# Designing an antibody Fv against argininosuccinate lyase

Target, argininosuccinate lyase from Jonesia (possibly a single domain): MASTRMTHTRHHAPRKVSVWGGRFRDADAFMTYLDITSREGKPMSSDFLTDVRLGDYNLDAAEAVHGDINAGLIRLSHARSFANAVRAQLPENGKINALYAIYDLDASDVRVVEQSRMQLLGVFDYEVG

Starting Fv, numbered sequentially along each chain: VH: QVQLVESGGGVVQPGRSLRLSCAASGFTFKDYWMHWVRQTPDRGLEWVAIIGLSNSVKFYADSVKGRFTISRDNYKNTLYLQMNSLRAEDTAVYFCARQEKDEDSGSPLDYWGQGTLVTVSS VL: DIQMTQSPSTLSASVGDRVTITCRASQSISDRLAWYQQKPGKAPKLLIYKASTLQTGVPSRFSGSGSGTEFTLTISGLQPDDFVTYYCLQGDNPRTFGQGTKVEIK

Predicted complex (target, then binder):
Amino acid sequence: MASTRMTHTRHHAPRKVSVWGGRFRDADAFMTYLDITSREGKPMSSDFLTDVRLGDYNLDAAEAVHGDINAGLIRLSHARSFANAVRAQLPENGKINALYAIYDLDASDVRVVEQSRMQLLGVFDYEVG
Amino acid sequence: QVQLVESGGGVVQPGRSLRLSCAASGFTFKDYWMHWVRQTPDRGLEWVAIIGLSNSVKFYADSVKGRFTISRDNYKNTLYLQMNSLRAEDTAVYFCARQEKDEDSGSPLDYWGQGTLVTVSS
Amino acid sequence: DIQMTQSPSTLSASVGDRVTITCRASQSISDRLAWYQQKPGKAPKLLIYKASTLQTGVPSRFSGSGSGTEFTLTISGLQPDDFVTYYCLQGDNPRTFGQGTKVEIK
Repeated sequence: MASTRMTHTRHHAPRKVSVWGGRFRDADAFMTYLDITSREGKPMSSDFLTDVRLGDYNLDAAEAVHGDINAGLIRLSHARSFANAVRAQLPENGKINALYAIYDLDASDVRVVEQSRMQLLGVFDYEVG
Repeated sequence: QVQLVESGGGVVQPGRSLRLSCAASGFTFKDYWMHWVRQTPDRGLEWVAIIGLSNSVKFYADSVKGRFTISRDNYKNTLYLQMNSLRAEDTAVYFCARQEKDEDSGSPLDYWGQGTLVTVSS
Repeated sequence: DIQMTQSPSTLSASVGDRVTITCRASQSISDRLAWYQQKPGKAPKLLIYKASTLQTGVPSRFSGSGSGTEFTLTISGLQPDDFVTYYCLQGDNPRTFGQGTKVEIK
């Protein structure tokens, strides 16, 4: 199925960014978790969407970080306006090494399975720039 | 046989944009993670970006973050690099490369294109 | 980010010599290291992956060793075509290369 995920419905929220945190052995493991793939005759999905019951979202409005979280926050496209708010929600050192941010999305009501590899850190206001 | 062919390089002024393409053949393009790597005589090889099996996950070198966008079209078997706000230090030969998908291989870049030259000069 | 320090920058040798090139990682990368050969005007060619595994079609005079932070490429019995540049690449994100070693005929 060709991606038309530029159209978002239930959770669209201009100037909100939803940020998840988790822990993965390396960046390749995190990329595998996030990749949306079509498996022979099956709907496109990812392990992330299996854990986080979000439905379709704008893939071009998503950014991932793996490794040193404090350094990685600076590398997010709009992070200057929300990085400190995310940093305040980070658990104690060493608990997470991965972030996934989805812009223009409010995931506060999204159900997450109990054994999810990623947990919502929060929904934050951001400024474009 | 695996083949990667870059195109779209050229001479541009600082602050301008350029789009590179990488045409893939001889393998199932949609099953492989893809990279851009650039090279200059004085700085050697520098990794630029990686993209997952779709446009869902992308990572960038700090030097290009916010200016470059990697993307792919799995129907056309083509990888792209959109380069905005180009600077003199972006002058390089740009290669696309395939990542070996066997996790036990250490994930090397096993096949590379011939490269395309980007020159950013006033 | 993981810094790769490759040495020497330039190496002078004769045909038939045995040479070694070293890469050191700023933190452990286990065995996720690859070695590449690059001839002038050409793309890099994969020689060794996973620190010590020879890529198909690469002559057996090339070998690799090491794990963790210290890695070595050895060329036993240099041939005329081997007087080119070599790079290491670590496989963690972000990928980083060594600075390169140019092997020159002396």

All structures and binding effects here come from computation, and none has been measured.

## CDR-H3 and the light-chain arginines

Step 1. Is heavy-chain S107K bad news for predicted binding?

Prediction: No, it is very good news, and this variant becomes the baseline. Ser107 only grazes the target's Asp28, and Lys107 finds no stable partner. However, heavy-chain Ser105 gains a hydrogen bond to the target's Asp26, and light-chain Arg32 forms a salt bridge with that same aspartate. The benefit may be indirect, through a shifted loop or added positive charge near an acidic patch.

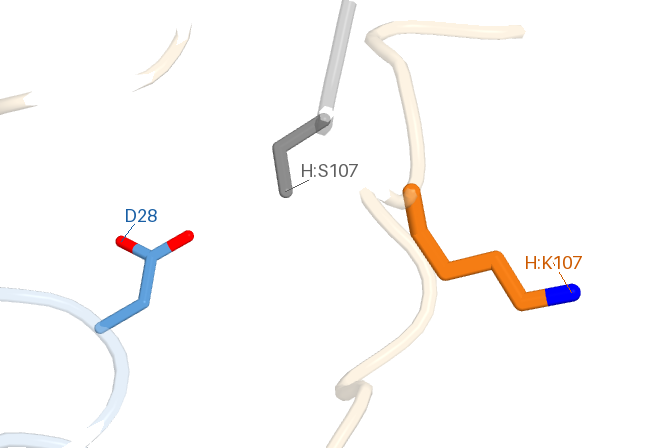
Heavy-chain S107K beside the target's Asp28, with old side chains gray, new ones orange and target residues blue in the close-ups. Throughout, dashed lines are the polar contacts of just the one model drawn; the text follows the consensus of the predictions, so the two can differ.

Step 2. What is the net effect on modelled binding of heavy-chain K101E with S105K?

Prediction: A large net loss, so the baseline stays. Lys101 rests against the target's Thr32 and pairs with Asp35, while Ser105 hydrogen-bonds to Arg25 and Asp26. The variant cannot be placed reliably on the target. Glu101 could repel Asp35 and Lys105 could repel Arg25, but their effects cannot be separated.

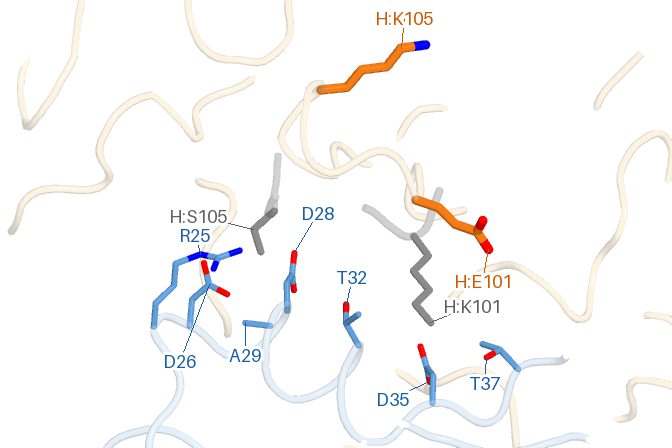
Heavy-chain K101E and S105K laid onto the earlier design's pose, near the target's Arg25, Asp26, Thr32 and Asp35.

Step 3. Do heavy-chain S105E and light-chain R95N tighten or loosen the modelled complex?

Prediction: They loosen it greatly and are dropped. Ser105's hydrogen bonds and Arg95's salt bridge to the target's Asp28 are both at stake, and again the binding position is uncertain. Adding an acid while removing a base plausibly suits the target's Asp26 and Asp28 poorly, though neither edit can be blamed alone.

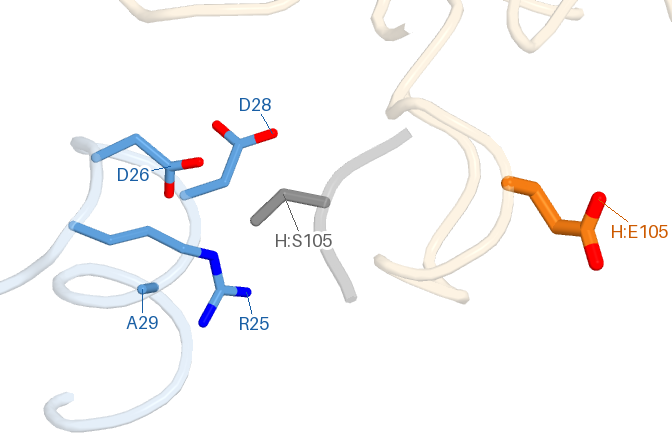
Heavy-chain S105E laid onto the earlier design's pose, near the target's Arg25, Asp26, Asp28 and Ala29.

Step 4. How does predicted affinity change with light-chain R32E?

Prediction: It falls sharply, and Arg32 stays. Its salt bridge with the target's Asp26 gives way to a close meeting of negative charges, the likely cause. Heavy-chain Ser105 also loses its bond to Asp26 and Phe59 leaves the target's His66, although heavy-chain Ser56 gains a hydrogen bond to Asp35.

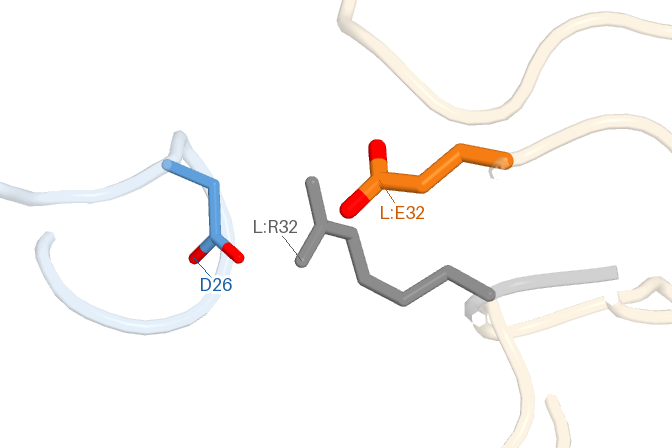
Light-chain R32E beside the target's Asp26.

## Around the target's Ala27 to Thr32 helix

Step 5. What is the expected effect of heavy-chain W33F on binding?

Prediction: Neutral, so Trp33 stays. Tryptophan lies against the target's Asp28, Met31 and Thr32 and hydrogen-bonds to Asp35. Phenylalanine, smaller and without a ring NH, reaches only Asp28. Heavy-chain Phe59 also leaves Val65 and His66, and light-chain Arg32 loses its salt bridge. New hydrogen bonds from heavy-chain Ser54 to Asp35 and the Ile36 backbone may offset these losses.

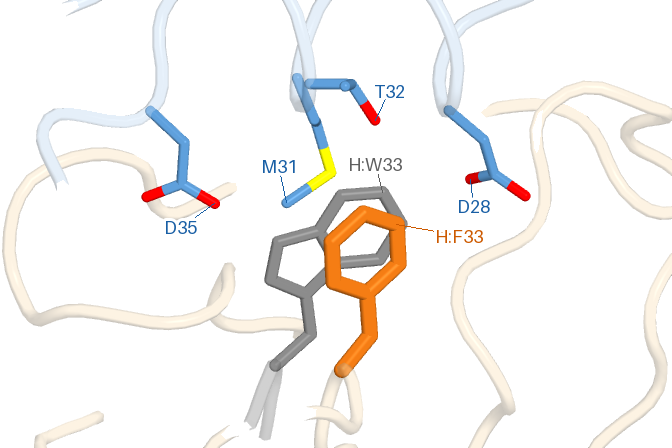
Heavy-chain W33F with the target's Asp28, Met31, Thr32 and Asp35.

Step 6. Are heavy-chain G52P and light-chain N93V bad news for predicted binding?

Prediction: No, they are good news, and both join the baseline. Gly52 hardly reaches the target's Met31 and Asp35, whereas Pro52 sits against both. Val93 keeps Asn93's contact with the target's Ala27, offering a nonpolar surface to its methyl group.

Heavy-chain Ser54 gains hydrogen bonds to Asp35 and the Ile36 backbone, while heavy-chain Trp33 loses its bond to Asp35 and light-chain Arg32 its bridge to Asp26. Proline may usefully stiffen CDR-H2, but neither edit is tested alone.

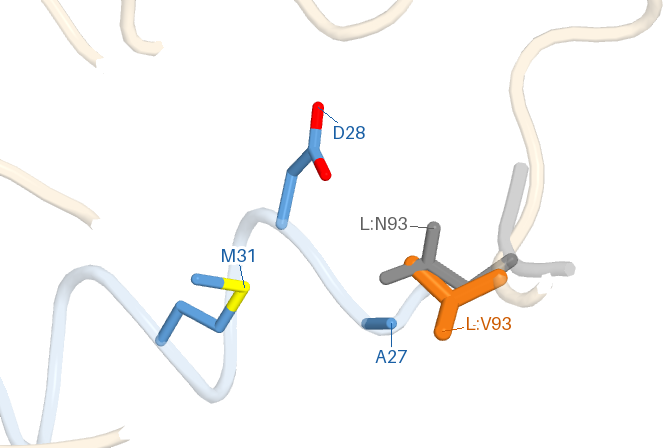
Light-chain N93V with the target's Ala27, Asp28 and Met31.

Step 7. What is the net effect on modelled binding of heavy-chain I50W with F59I?

Prediction: Essentially none, and neither edit is kept. Ile50 touches only the target's Met31, while the larger Trp50 also covers Ala27 and Asp28. Conversely, Ile59 keeps Met31 but gives up Phe59's reach to Ala64 and Val65. Amid smaller shifts elsewhere, packing gained at one position may balance packing lost at the other.

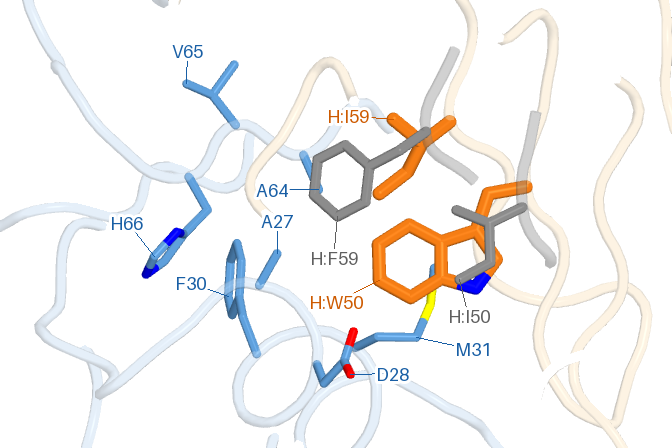
Heavy-chain I50W and F59I with the target's Ala27, Asp28, Met31, Ala64 and Val65.

Step 8. Does light-chain R95L tighten or loosen the modelled complex?

Prediction: Neither to any clear degree, so Arg95 stays. Its salt bridge to the target's Asp28 disappears, Leu95 makes no lasting contact, and heavy-chain Ser105 loses its bond to Asp26. The bridge seems dispensable here, perhaps because pairing charges also costs them favorable contact with water. Its loss alone may therefore not explain step 3.

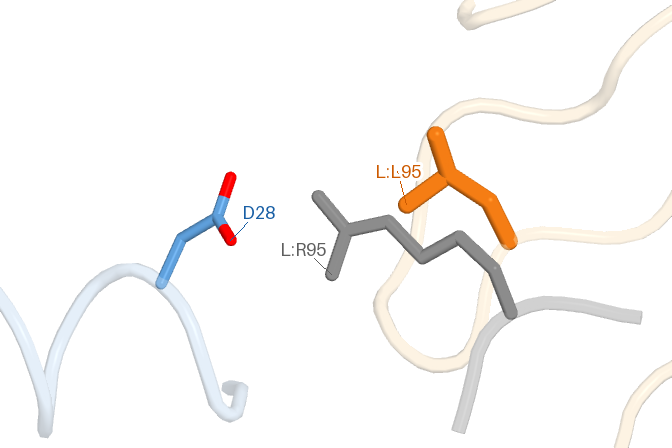
Light-chain R95L beside the target's Asp28.

## CDR-H2 and the target's Leu34 to Thr37

Step 9. How does predicted affinity change with heavy-chain S54I?

Prediction: It falls steeply, and Ser54 stays. Serine bonds to the target's Asp35 through both backbone and side chain, and also to the backbone of Ile36. Isoleucine keeps only the packing against Ile36. Heavy-chain Leu53 lets go of Thr37, and Ser56 of Ile36 and Leu59, suggesting that a branched side chain without a hydroxyl unseats the loop.

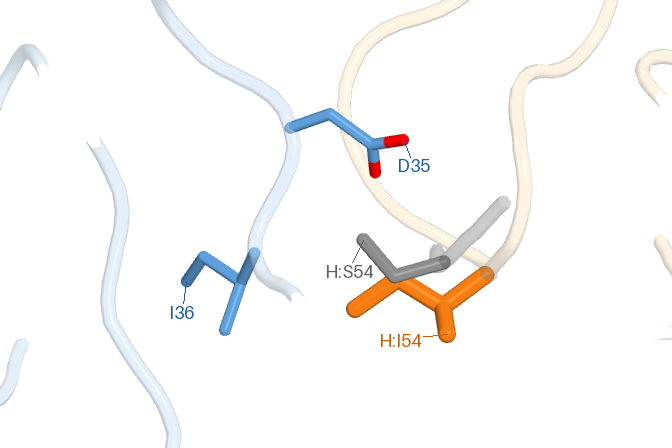
Heavy-chain S54I with the target's Asp35 and Ile36.

Step 10. What is the expected effect of heavy-chain L53F on binding?

Prediction: Neutral, and the edit is not kept. Both residues lean on the target's Thr37 and hydrogen-bond to Asp35 through their backbone, which needs no particular side chain. The aromatic ring finds no new partner.

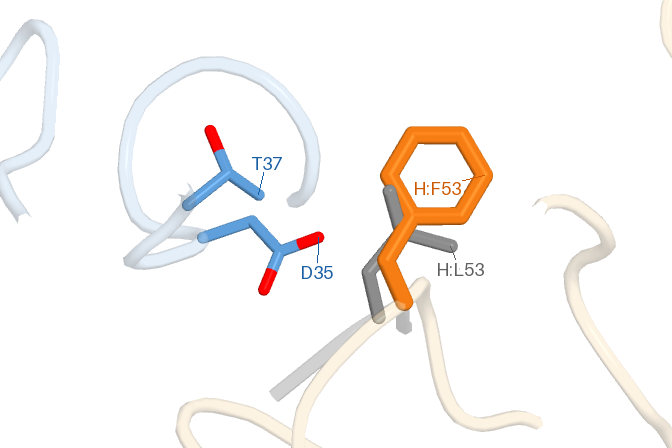
Heavy-chain L53F with the target's Asp35 and Thr37.

Step 11. Is heavy-chain V57I bad news for predicted binding?

Prediction: Yes, it is bad news, so Val57 stays. Isoleucine preserves valine's contacts with the target's Met31 and Leu34 and adds Ala64. These contacts do not explain the decline, though the extra carbon may crowd an already snug site.

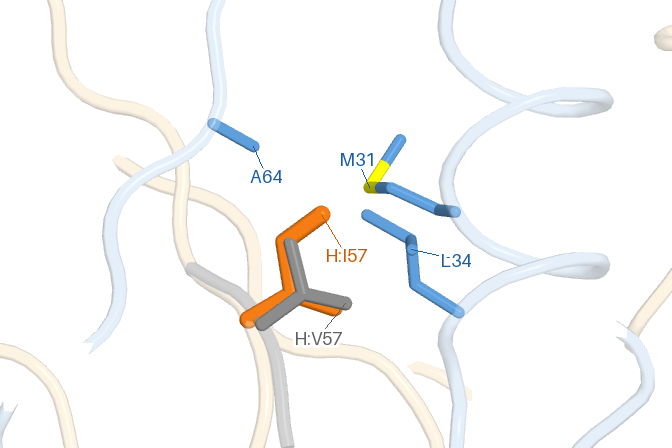
Heavy-chain V57I with the target's Met31, Leu34 and Ala64.

Step 12. What is the net effect on modelled binding of heavy-chain S54V with S56Q?

Prediction: A large net loss, and the baseline stands. Val54 forfeits serine's hydrogen bonds and merely brushes the target's Leu59. Ser56 bonds to Asp35 and the backbones of Leu34 and Ile36, and nestles against Asp35, Ile36 and Leu59. Gln56 retains only the Leu34 bond and the Leu59 contact.

Heavy-chain Pro52 loses Asp35, and Leu53 loses both Asp35 and Thr37. Heavy-chain Trp33 and Lys101 re-engage Asp35, apparently without compensating. The result echoes step 9, although either edit could contribute.

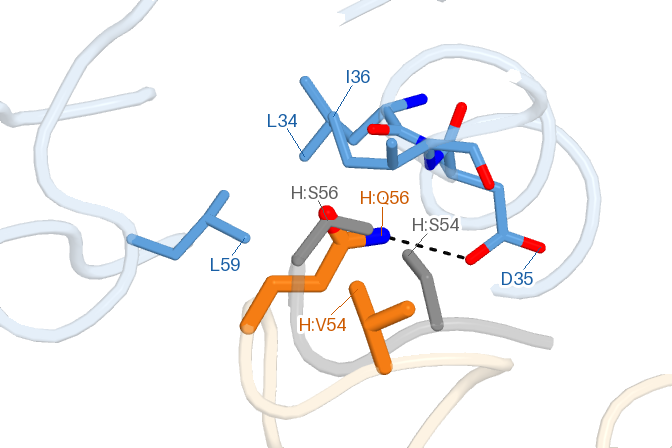
Heavy-chain S54V and S56Q with the target's Leu34, Asp35, Ile36 and Leu59.

Step 13. Does heavy-chain S56V tighten or loosen the modelled complex?

Prediction: It loosens the complex, so Ser56 stays. Valine still meets the target's Ile36 and Leu59 but makes none of serine's hydrogen bonds. Heavy-chain Phe59 also leaves Val65, while light-chain Arg32 regains its bridge to Asp26. The hydroxyl seems more useful here than added nonpolar surface.

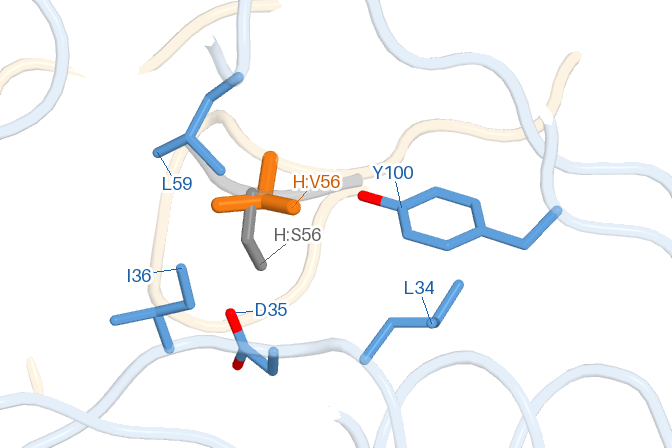
Heavy-chain S56V with the target's Leu34, Asp35, Ile36, Leu59 and Tyr100.

Step 14. How does predicted affinity change with heavy-chain L53Q?

Prediction: It rises, and this variant becomes the baseline. Gln53 keeps leucine's backbone bond to the target's Asp35 and its contact with Thr37, so the contacts leave the gain unexplained. A polar amide may suit these polar neighbors better than either leucine or phenylalanine.

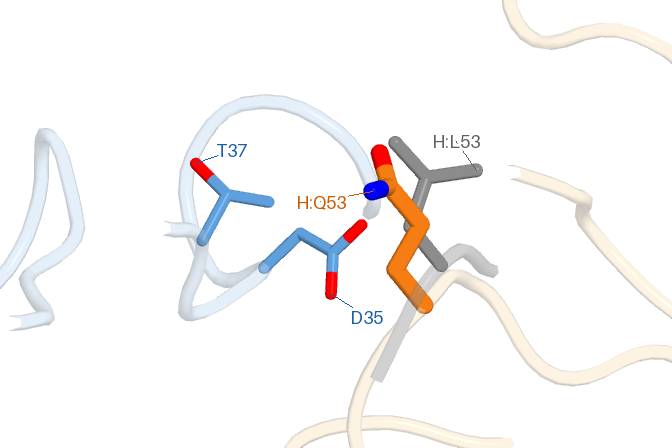
Heavy-chain L53Q with the target's Asp35 and Thr37.

## What the target wants from a binder

The best design carries heavy-chain G52P, L53Q and S107K and light-chain N93V. It is predicted to bind far better than the starting Fv, with a confidently modelled interface.

Final Fv: VH: QVQLVESGGGVVQPGRSLRLSCAASGFTFKDYWMHWVRQTPDRGLEWVAIIPQSNSVKFYADSVKGRFTISRDNYKNTLYLQMNSLRAEDTAVYFCARQEKDEDSGKPLDYWGQGTLVTVSS VL: DIQMTQSPSTLSASVGDRVTITCRASQSISDRLAWYQQKPGKAPKLLIYKASTLQTGVPSRFSGSGSGTEFTLTISGLQPDDFVTYYCLQGDVPRTFGQGTKVEIK

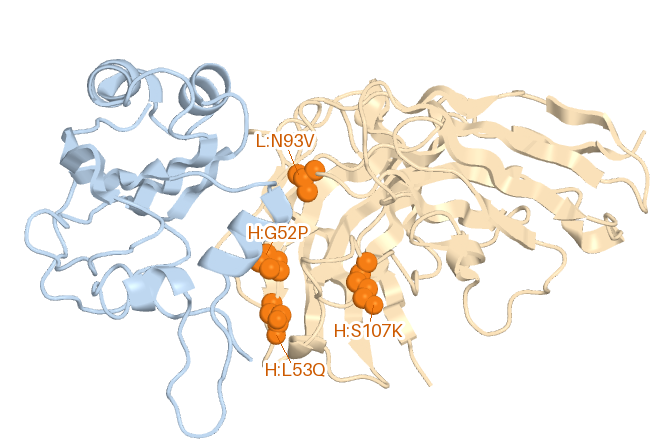
The whole final complex, with the target pale blue, the binder pale orange and side chains that differ from the start as orange spheres.

The predictions favor an interface centered on CDR-H2. Small hydroxyl-bearing side chains suit heavy-chain positions 54 and 56, where they bond to the target's Asp35 and the backbone around it. Glutamine is preferred at heavy-chain 53, beside Thr37.

The target's Met31 is covered by largely nonpolar side chains: heavy-chain Trp33, Ile50, Pro52, Val57 and Phe59. Phenylalanine is tolerated at 33, as is the paired change at 50 and 59, but 57 favors valine over isoleucine. Pro52 and light-chain Val93, which meets Ala27, are supported only as a pair.

Near the target's Asp26 and Asp28, the predictions favor lysine over serine at heavy-chain 107, despite its lack of steady contact, and arginine over glutamate at light-chain 32. The salt bridge from light-chain Arg95 appears optional.

They argue against branched nonpolar residues in place of heavy-chain Ser54 or Ser56, and against placing a new acid beside Asp26. Charged replacements at heavy-chain 101 and 105 also warrant caution, though they are tested only in combination with another edit.